Designing a minibinder against ribosomal protein uL23

The target is uL23, a protein of the large ribosomal subunit of Halobacterium salinarum. The site is a patch of helices and loops that mixes acidic side chains with hydrophobic ones and takes in the C-terminal end of the chain shown.

Target sequence: SSIIDYPLVTEKAMDEMDFQNKLQFIVDIDAAKPEIRDVVESEYDVTVVDVNTQITPEAEKKATVKLSAEDDAQDVASRIGVF

Starting design, a 78-residue minibinder: SEEILRQFRELQREAEREGKKELAEAFREAIKYLEALPENENLLNIARNILEHRDASEEQLILGIKFIVRYGKKILQR

The two are predicted to dock like this:
């Protein structure tokens, strides 16, 4: 029902979570940045300050979402059970 | 929390018996944080999800277990 397919858990994703306050997701290939922002903010109760997207070698869309300083990406990830 | 810790200890011992050194070390390290923070709901949630996905690849399990360690370190710094 959501355009978010699943969160990514890789060494790089965990590093970006720790040091850049970012979360990474695989999203619907057709999802636009404003849609991704809206869904992440509503589903996880956070404020998003930036969204970057890229297409992976596996032909999936990866969204990298930077959270506001008021939100802690590690706390959010642990709360929602990203594994 | 005591049940989660018991299962982590069992999985750690199983990894040792199977010669999976990296996985066993990951469990051993995570157990330290689960013991130090036995009532932290977020740590328990991560641990529970790992137990629900114990049939995942060794590589994926190690990544999830490392998240326990990273998060545990963060909480102890507060």
């Amino acid at each position: 029902s959501s355009i978010i397919d699943y969160p990514l858990v890789t060494e790089k994703a965990m590093d970006e979570m720790d040091f850049q306050n970012k979360l990474q997701f695989i999203v619907d290939i057709d999802a636009a940045k404003p849609e991704i922002r809206d869904v992440v903010e509503s589903e996880y109760d956070v404020t998003v300050v930036d969204v970057n997207t890229q297409i992976t070698p596996e032909a999936e869309k990866k969204a990298t979402v930077k959270l506001s300083a008021e939100d802690d990406a590690q706390d959010v990830a642990s709360r929602i059970g990203v594994f | 929390s005591e049940e989660i810790l018991r299962q982590f200890r069992e999985l750690q011992r199983e990894a040792e018996r199977e010669g999976k050194k990296e996985l066993a070390e990951a469990f051993r390290e995570a157990i330290k944080y689960l013991e130090a923070l036995p009532e932290n709901e977020n740590l328990l949630n991560i641990a529970r999800n790992i137990l629900e996905h114990r049939d995942a690849s060794e590589e994926q399990l190690i990544l999830g277990i490392k998240f326990i360690v990273r998060y545990g370190k963060k909480i102890l710094q507060r």

All structures and binding outcomes here are computer predictions, not measurements. Each mutant is made from, and compared with, the best design so far, called the incumbent. Mutations are always in the binder.

What does I65A, in the binder's helix 4, do to binding? It is expected to enhance affinity, and the mutant becomes the incumbent. Neither isoleucine nor alanine has a lasting contact with the target here, but nearby binder F67 gains packing against target M14. The smaller side chain may let the helix settle differently, which would make the benefit indirect.

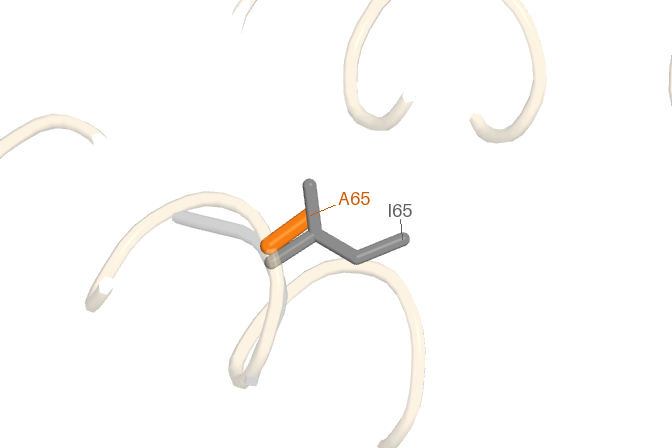
Close-up of I65A, with the old side chain gray and the new one orange; target residues, blue in these views, are here too distant to be drawn. The close-ups each come from a single predicted structure, whose polar contacts are dashed; a bond that most other predictions lack is treated as absent in the text.

How does R70K, also in helix 4, fare? This mutant is predicted to bind worse. Arginine forms salt bridges with target E11, D15 and D18 while resting against M14. Lysine keeps the M14 contact but bridges only to D18, and binder F67 loses touch with target V82. Both side chains are positive, so the difference probably lies in arginine's broad guanidinium group, which can engage several carboxylates at once.

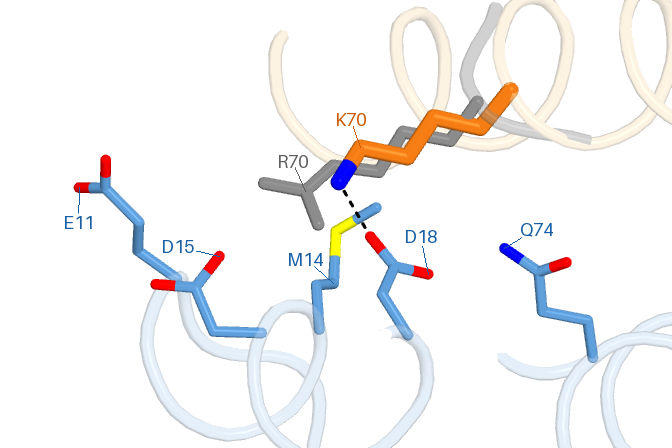
R70K with target E11, M14, D15, D18 and Q74.

What follows from the charge reversal R48E in helix 3? Predicted affinity stays about the same, so the arginine is kept. Neither side chain steadily engages the target, and the loss of packing between binder N49 and target G81 carries no evident cost.

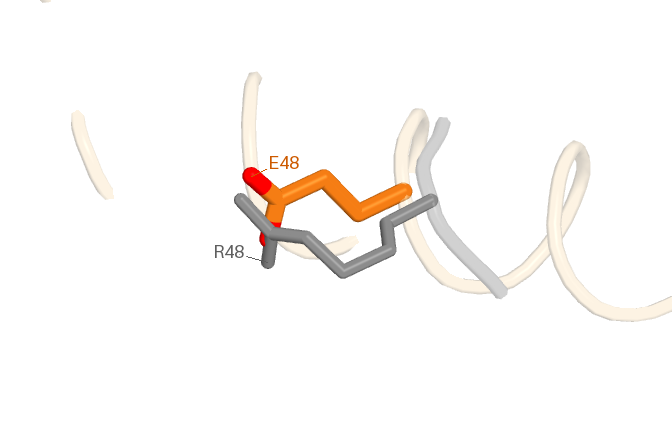
R48E, with no target residue near enough to draw.

What is the effect of F67L in helix 4? It is expected to reduce affinity. The phenylalanine ring lies against target M14, M17, A77, S78 and V82, whereas leucine reaches only M17 and V82. Binder N49 also loses its hydrogen bond to the backbone of target G81. Leucine is hydrophobic too, but it seems too small to cover this largely nonpolar patch.

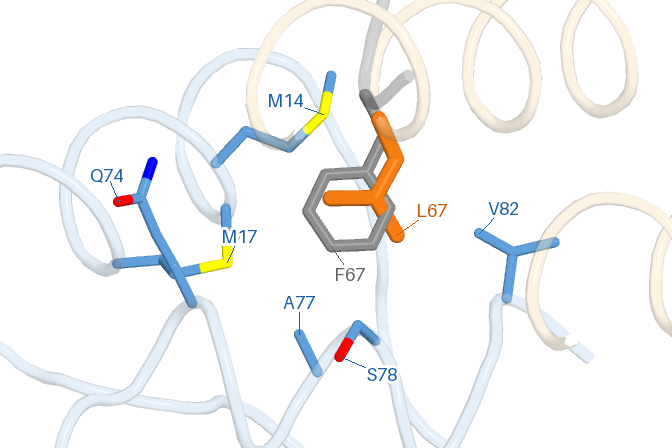
F67L among target M14, M17, Q74, A77, S78 and V82.

How does Q60I, in helix 4, compare with the incumbent? It is predicted to bind about equally well and is not adopted. Glutamine only grazes target V9 and F83. Isoleucine makes firmer contact with F83, and binder R78 gains a salt bridge to target D72, yet these additions bring no clear advantage.

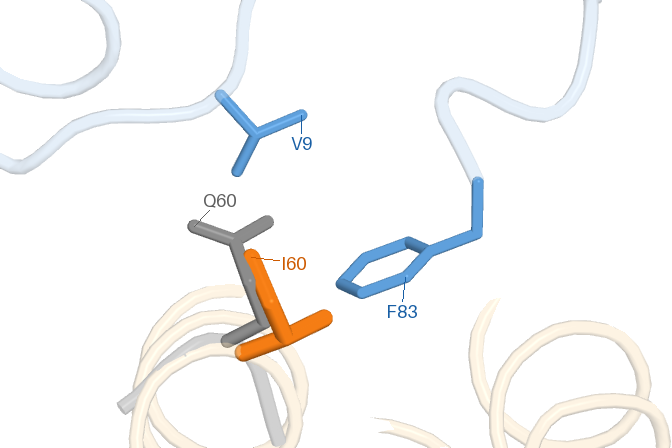
Q60I beside target V9 and F83.

What happens with N42I in helix 3? The mutant is predicted to bind worse. Asparagine sits against target S78 and hydrogen-bonds to it, while isoleucine touches D75 and S78 without that bond. Binder N45 and N49 lose hydrogen bonds to the backbone of target R79 and G81, respectively, and binder Y71 stops packing against target S78. A bulky, branched side chain here may disturb the fit of its neighbors.

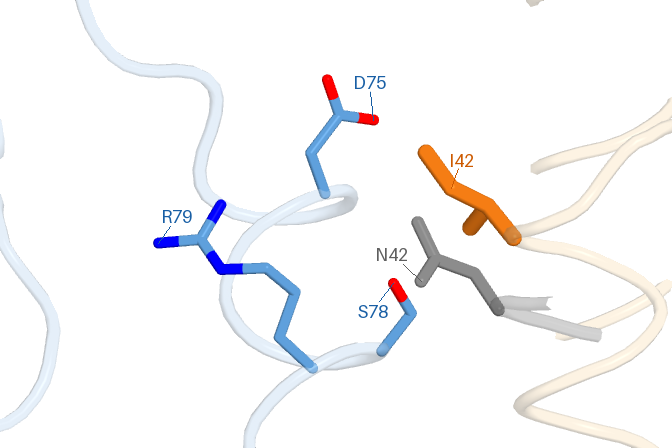
N42I with target D75, S78 and R79.

Does L61F, in helix 4, alter binding? Little change in affinity is expected, and the incumbent stays. Leucine just brushes target F83, and the larger phenylalanine finds no stable partner on the target. Target S78 loses its hydrogen bond with binder N42 and its packing with binder F67, without an apparent penalty.

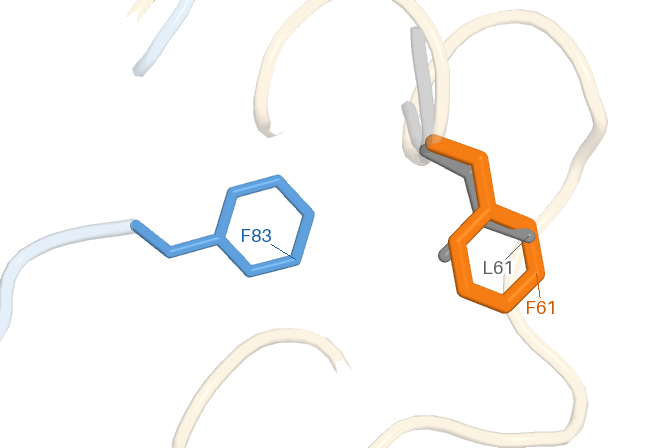
L61F near target F83.

What does N42G do in helix 3? It is expected to enhance affinity, and it joins I65A in the incumbent. Glycine gives up asparagine's hydrogen bond and packing with target S78, keeping only a faint touch, so the contacts do not account for the gain. Taken with the isoleucine result, this suggests a tight spot where having no side chain lets the two surfaces meet more comfortably.

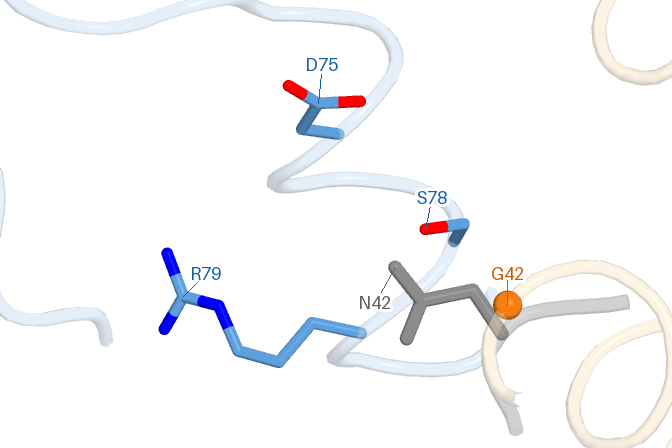
N42G with target D75, S78 and R79.

How does the design respond to F67A in helix 4? It is predicted to bind far worse, and the binder can no longer be placed reliably on the target. Alanine removes the ring that spans target M14, M17, A77, S78 and V82. The trend from phenylalanine through leucine to alanine points to a hydrophobic anchor that needs a large side chain.

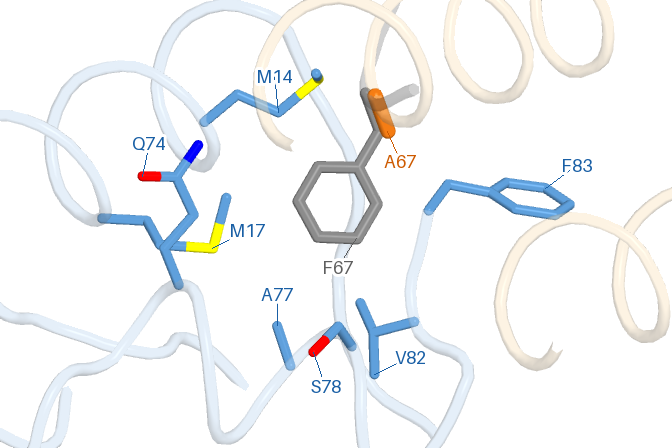
F67A among target M14, M17, Q74, A77, S78, V82 and F83.

What comes of L43I in helix 3? Predicted binding is essentially unchanged, and leucine remains. Neither residue holds a contact with the target, and an exchange between hydrophobic side chains of equal size appears to be tolerated here.

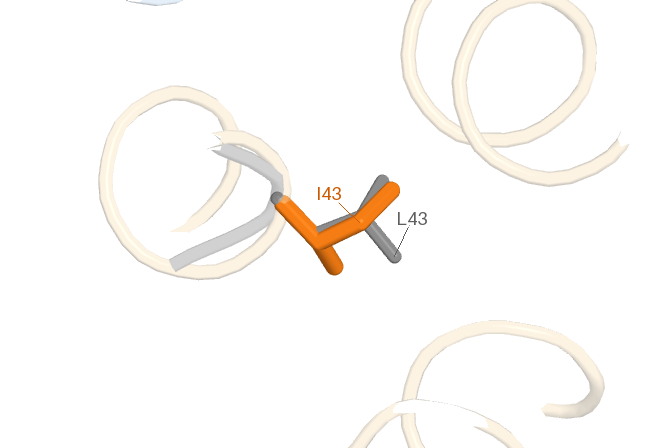
L43I, with no target residue within drawing range.

What does R78Y, in the loop at the binder's C-terminus, do? It is expected to reduce affinity. Arginine forms a salt bridge with target D75, whereas tyrosine makes no lasting contact. Binder K74 picks up a bridge to D75 but loses its hydrogen bond to target Q74. A neutral aromatic ring seems a poor substitute beside this acidic stretch.

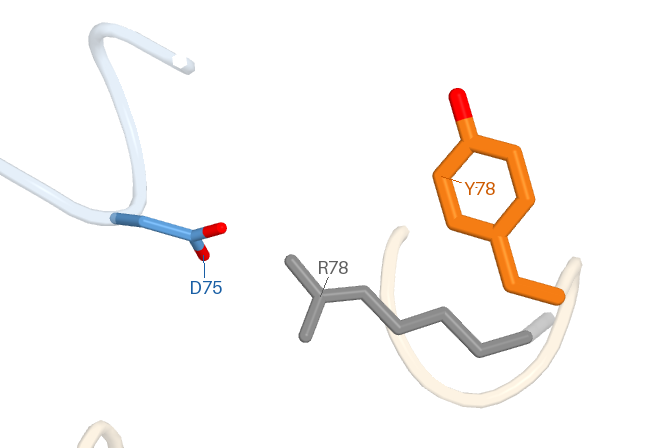
R78Y near target D75.

How does Y71T, in helix 4, turn out? This mutant is predicted to bind much worse, with no trustworthy bound arrangement to inspect. Tyrosine lies across target Q74, D75 and S78 and hydrogen-bonds to D75 and S78. Threonine also has a hydroxyl, but is probably too short to deliver it to those partners or to replace the ring's surface.

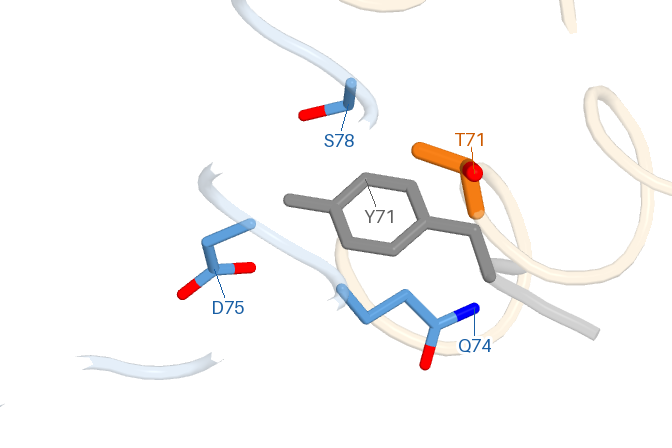
Y71T with target Q74, D75 and S78.

What is the result of R78K at the binder's C-terminus? Weaker binding is predicted. Like tyrosine, lysine fails to hold the salt bridge to target D75, and binder K74 again trades its hydrogen bond with target Q74 for a bridge to D75. Positive charge alone appears insufficient, and arginine's reach and hydrogen-bonding geometry are the likely difference.

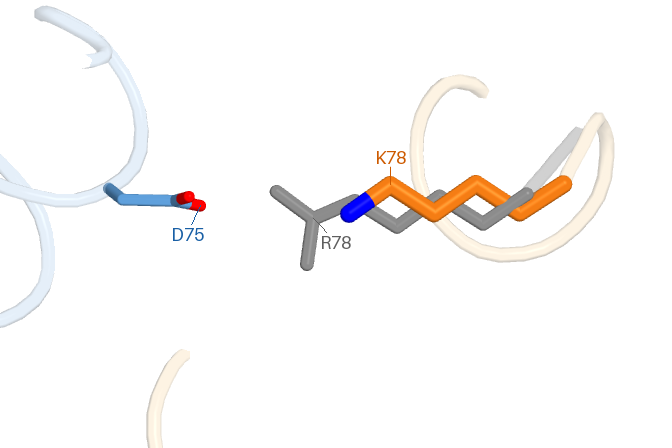
R78K near target D75.

Where does Y71F, in helix 4, leave the design? It is expected to reduce affinity. Phenylalanine still rests on target Q74 and S78, but loses the packing against D75 and the hydrogen bonds to D75 and S78. The predicted loss is milder than with threonine, which suggests that the ring supplies the basic fit and tyrosine's hydroxyl adds to it.

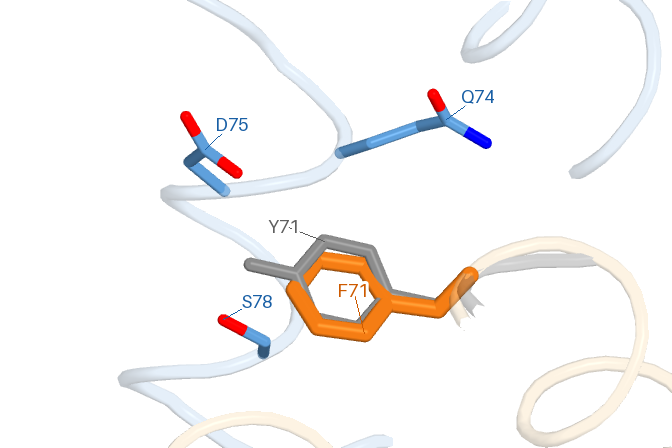
Y71F with target Q74, D75 and S78.

What effect does R48I have in helix 3? The mutant is predicted to bind far better and becomes the incumbent, retaining N42G and I65A. Position 48 has no steady contact with the target before or after. Its neighbor N49, however, gains hydrogen bonds to the backbone of target V82 and F83, while binder L61 and L63 lose packing against target F83 and V9, respectively. Since glutamate made little difference in an earlier incumbent, removing the positive charge is unlikely to be the whole reason. Isoleucine may adjust the binder's own packing so that N49 better meets the target's tail.

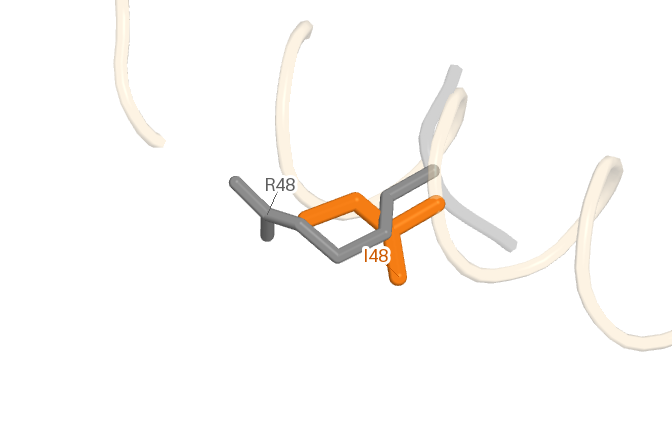
R48I, with no target residue close enough to show.

What happens when G42N returns asparagine to helix 3? The mutant is predicted to bind worse, so glycine stays. Where glycine hardly reaches target S78, asparagine restores both packing and a hydrogen bond. The preference for glycine thus holds with R48I present, and the bond may not repay the cost of fitting a side chain here.

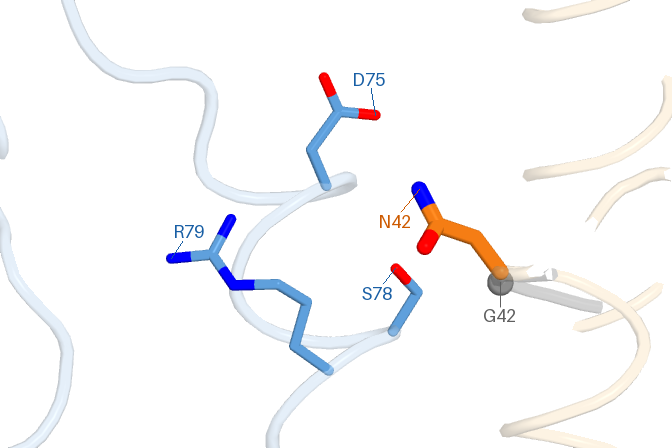
G42N with target D75, S78 and R79.

How does H53W, in helix 3, affect binding? It is expected to reduce affinity sharply. Histidine and tryptophan both lie against target F83, and the mutant even adds contacts from binder L63, F67 and Y71 to target M14, F83 and S78, respectively. But binder N45 loses its hydrogen bond to the backbone of target R79, and binder N49 loses its packing with target G81 and its bond to the V82 backbone. The larger ring may push the target's tail away from these asparagines.

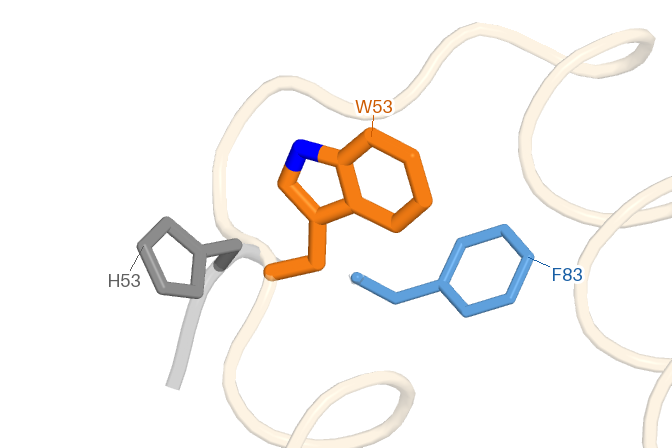
H53W beside target F83.

The best design overall is N42G+R48I+I65A. It is predicted to bind far better than the starting design, and its interface is modelled with confidence.

Final sequence: SEEILRQFRELQREAEREGKKELAEAFREAIKYLEALPENEGLLNIAINILEHRDASEEQLILGAKFIVRYGKKILQR

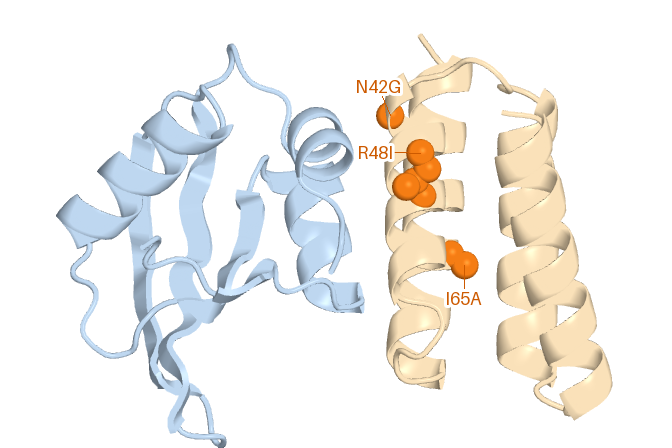
The whole final complex, with the target pale blue, the binder pale orange and the side chains changed by N42G+R48I+I65A as orange spheres.

Against this target, the predictions favor an aromatic center on the binder's helix 4. Position 67 calls for a large hydrophobic ring, phenylalanine, over target M14, M17, A77, S78 and V82. Position 71 calls for tyrosine, with its ring against the target helix and a hydrogen bond to target D75. Positive side chains flank this center: binder K66 meets target E11, R70 meets target E11, D15 and D18, K74 meets target D72, and R78 meets target D72 and D75. At positions 70 and 78, arginine is preferred to lysine.

On helix 3, the favored design uses N45 and N49 to hydrogen-bond to the backbone near the target's C-terminus. Binder I46 packs alongside them, and binder I50, H53, A56 and Q60 gather around target F83. Glycine is preferred at binder position 42, as are isoleucine at 48 and alanine at 65, both of which seem to act indirectly. The predictions argue against shrinking the aromatic anchors, removing the hydroxyl of Y71, replacing the interface arginines, or adding bulk at positions 42 and 53, even when doing so creates new contacts.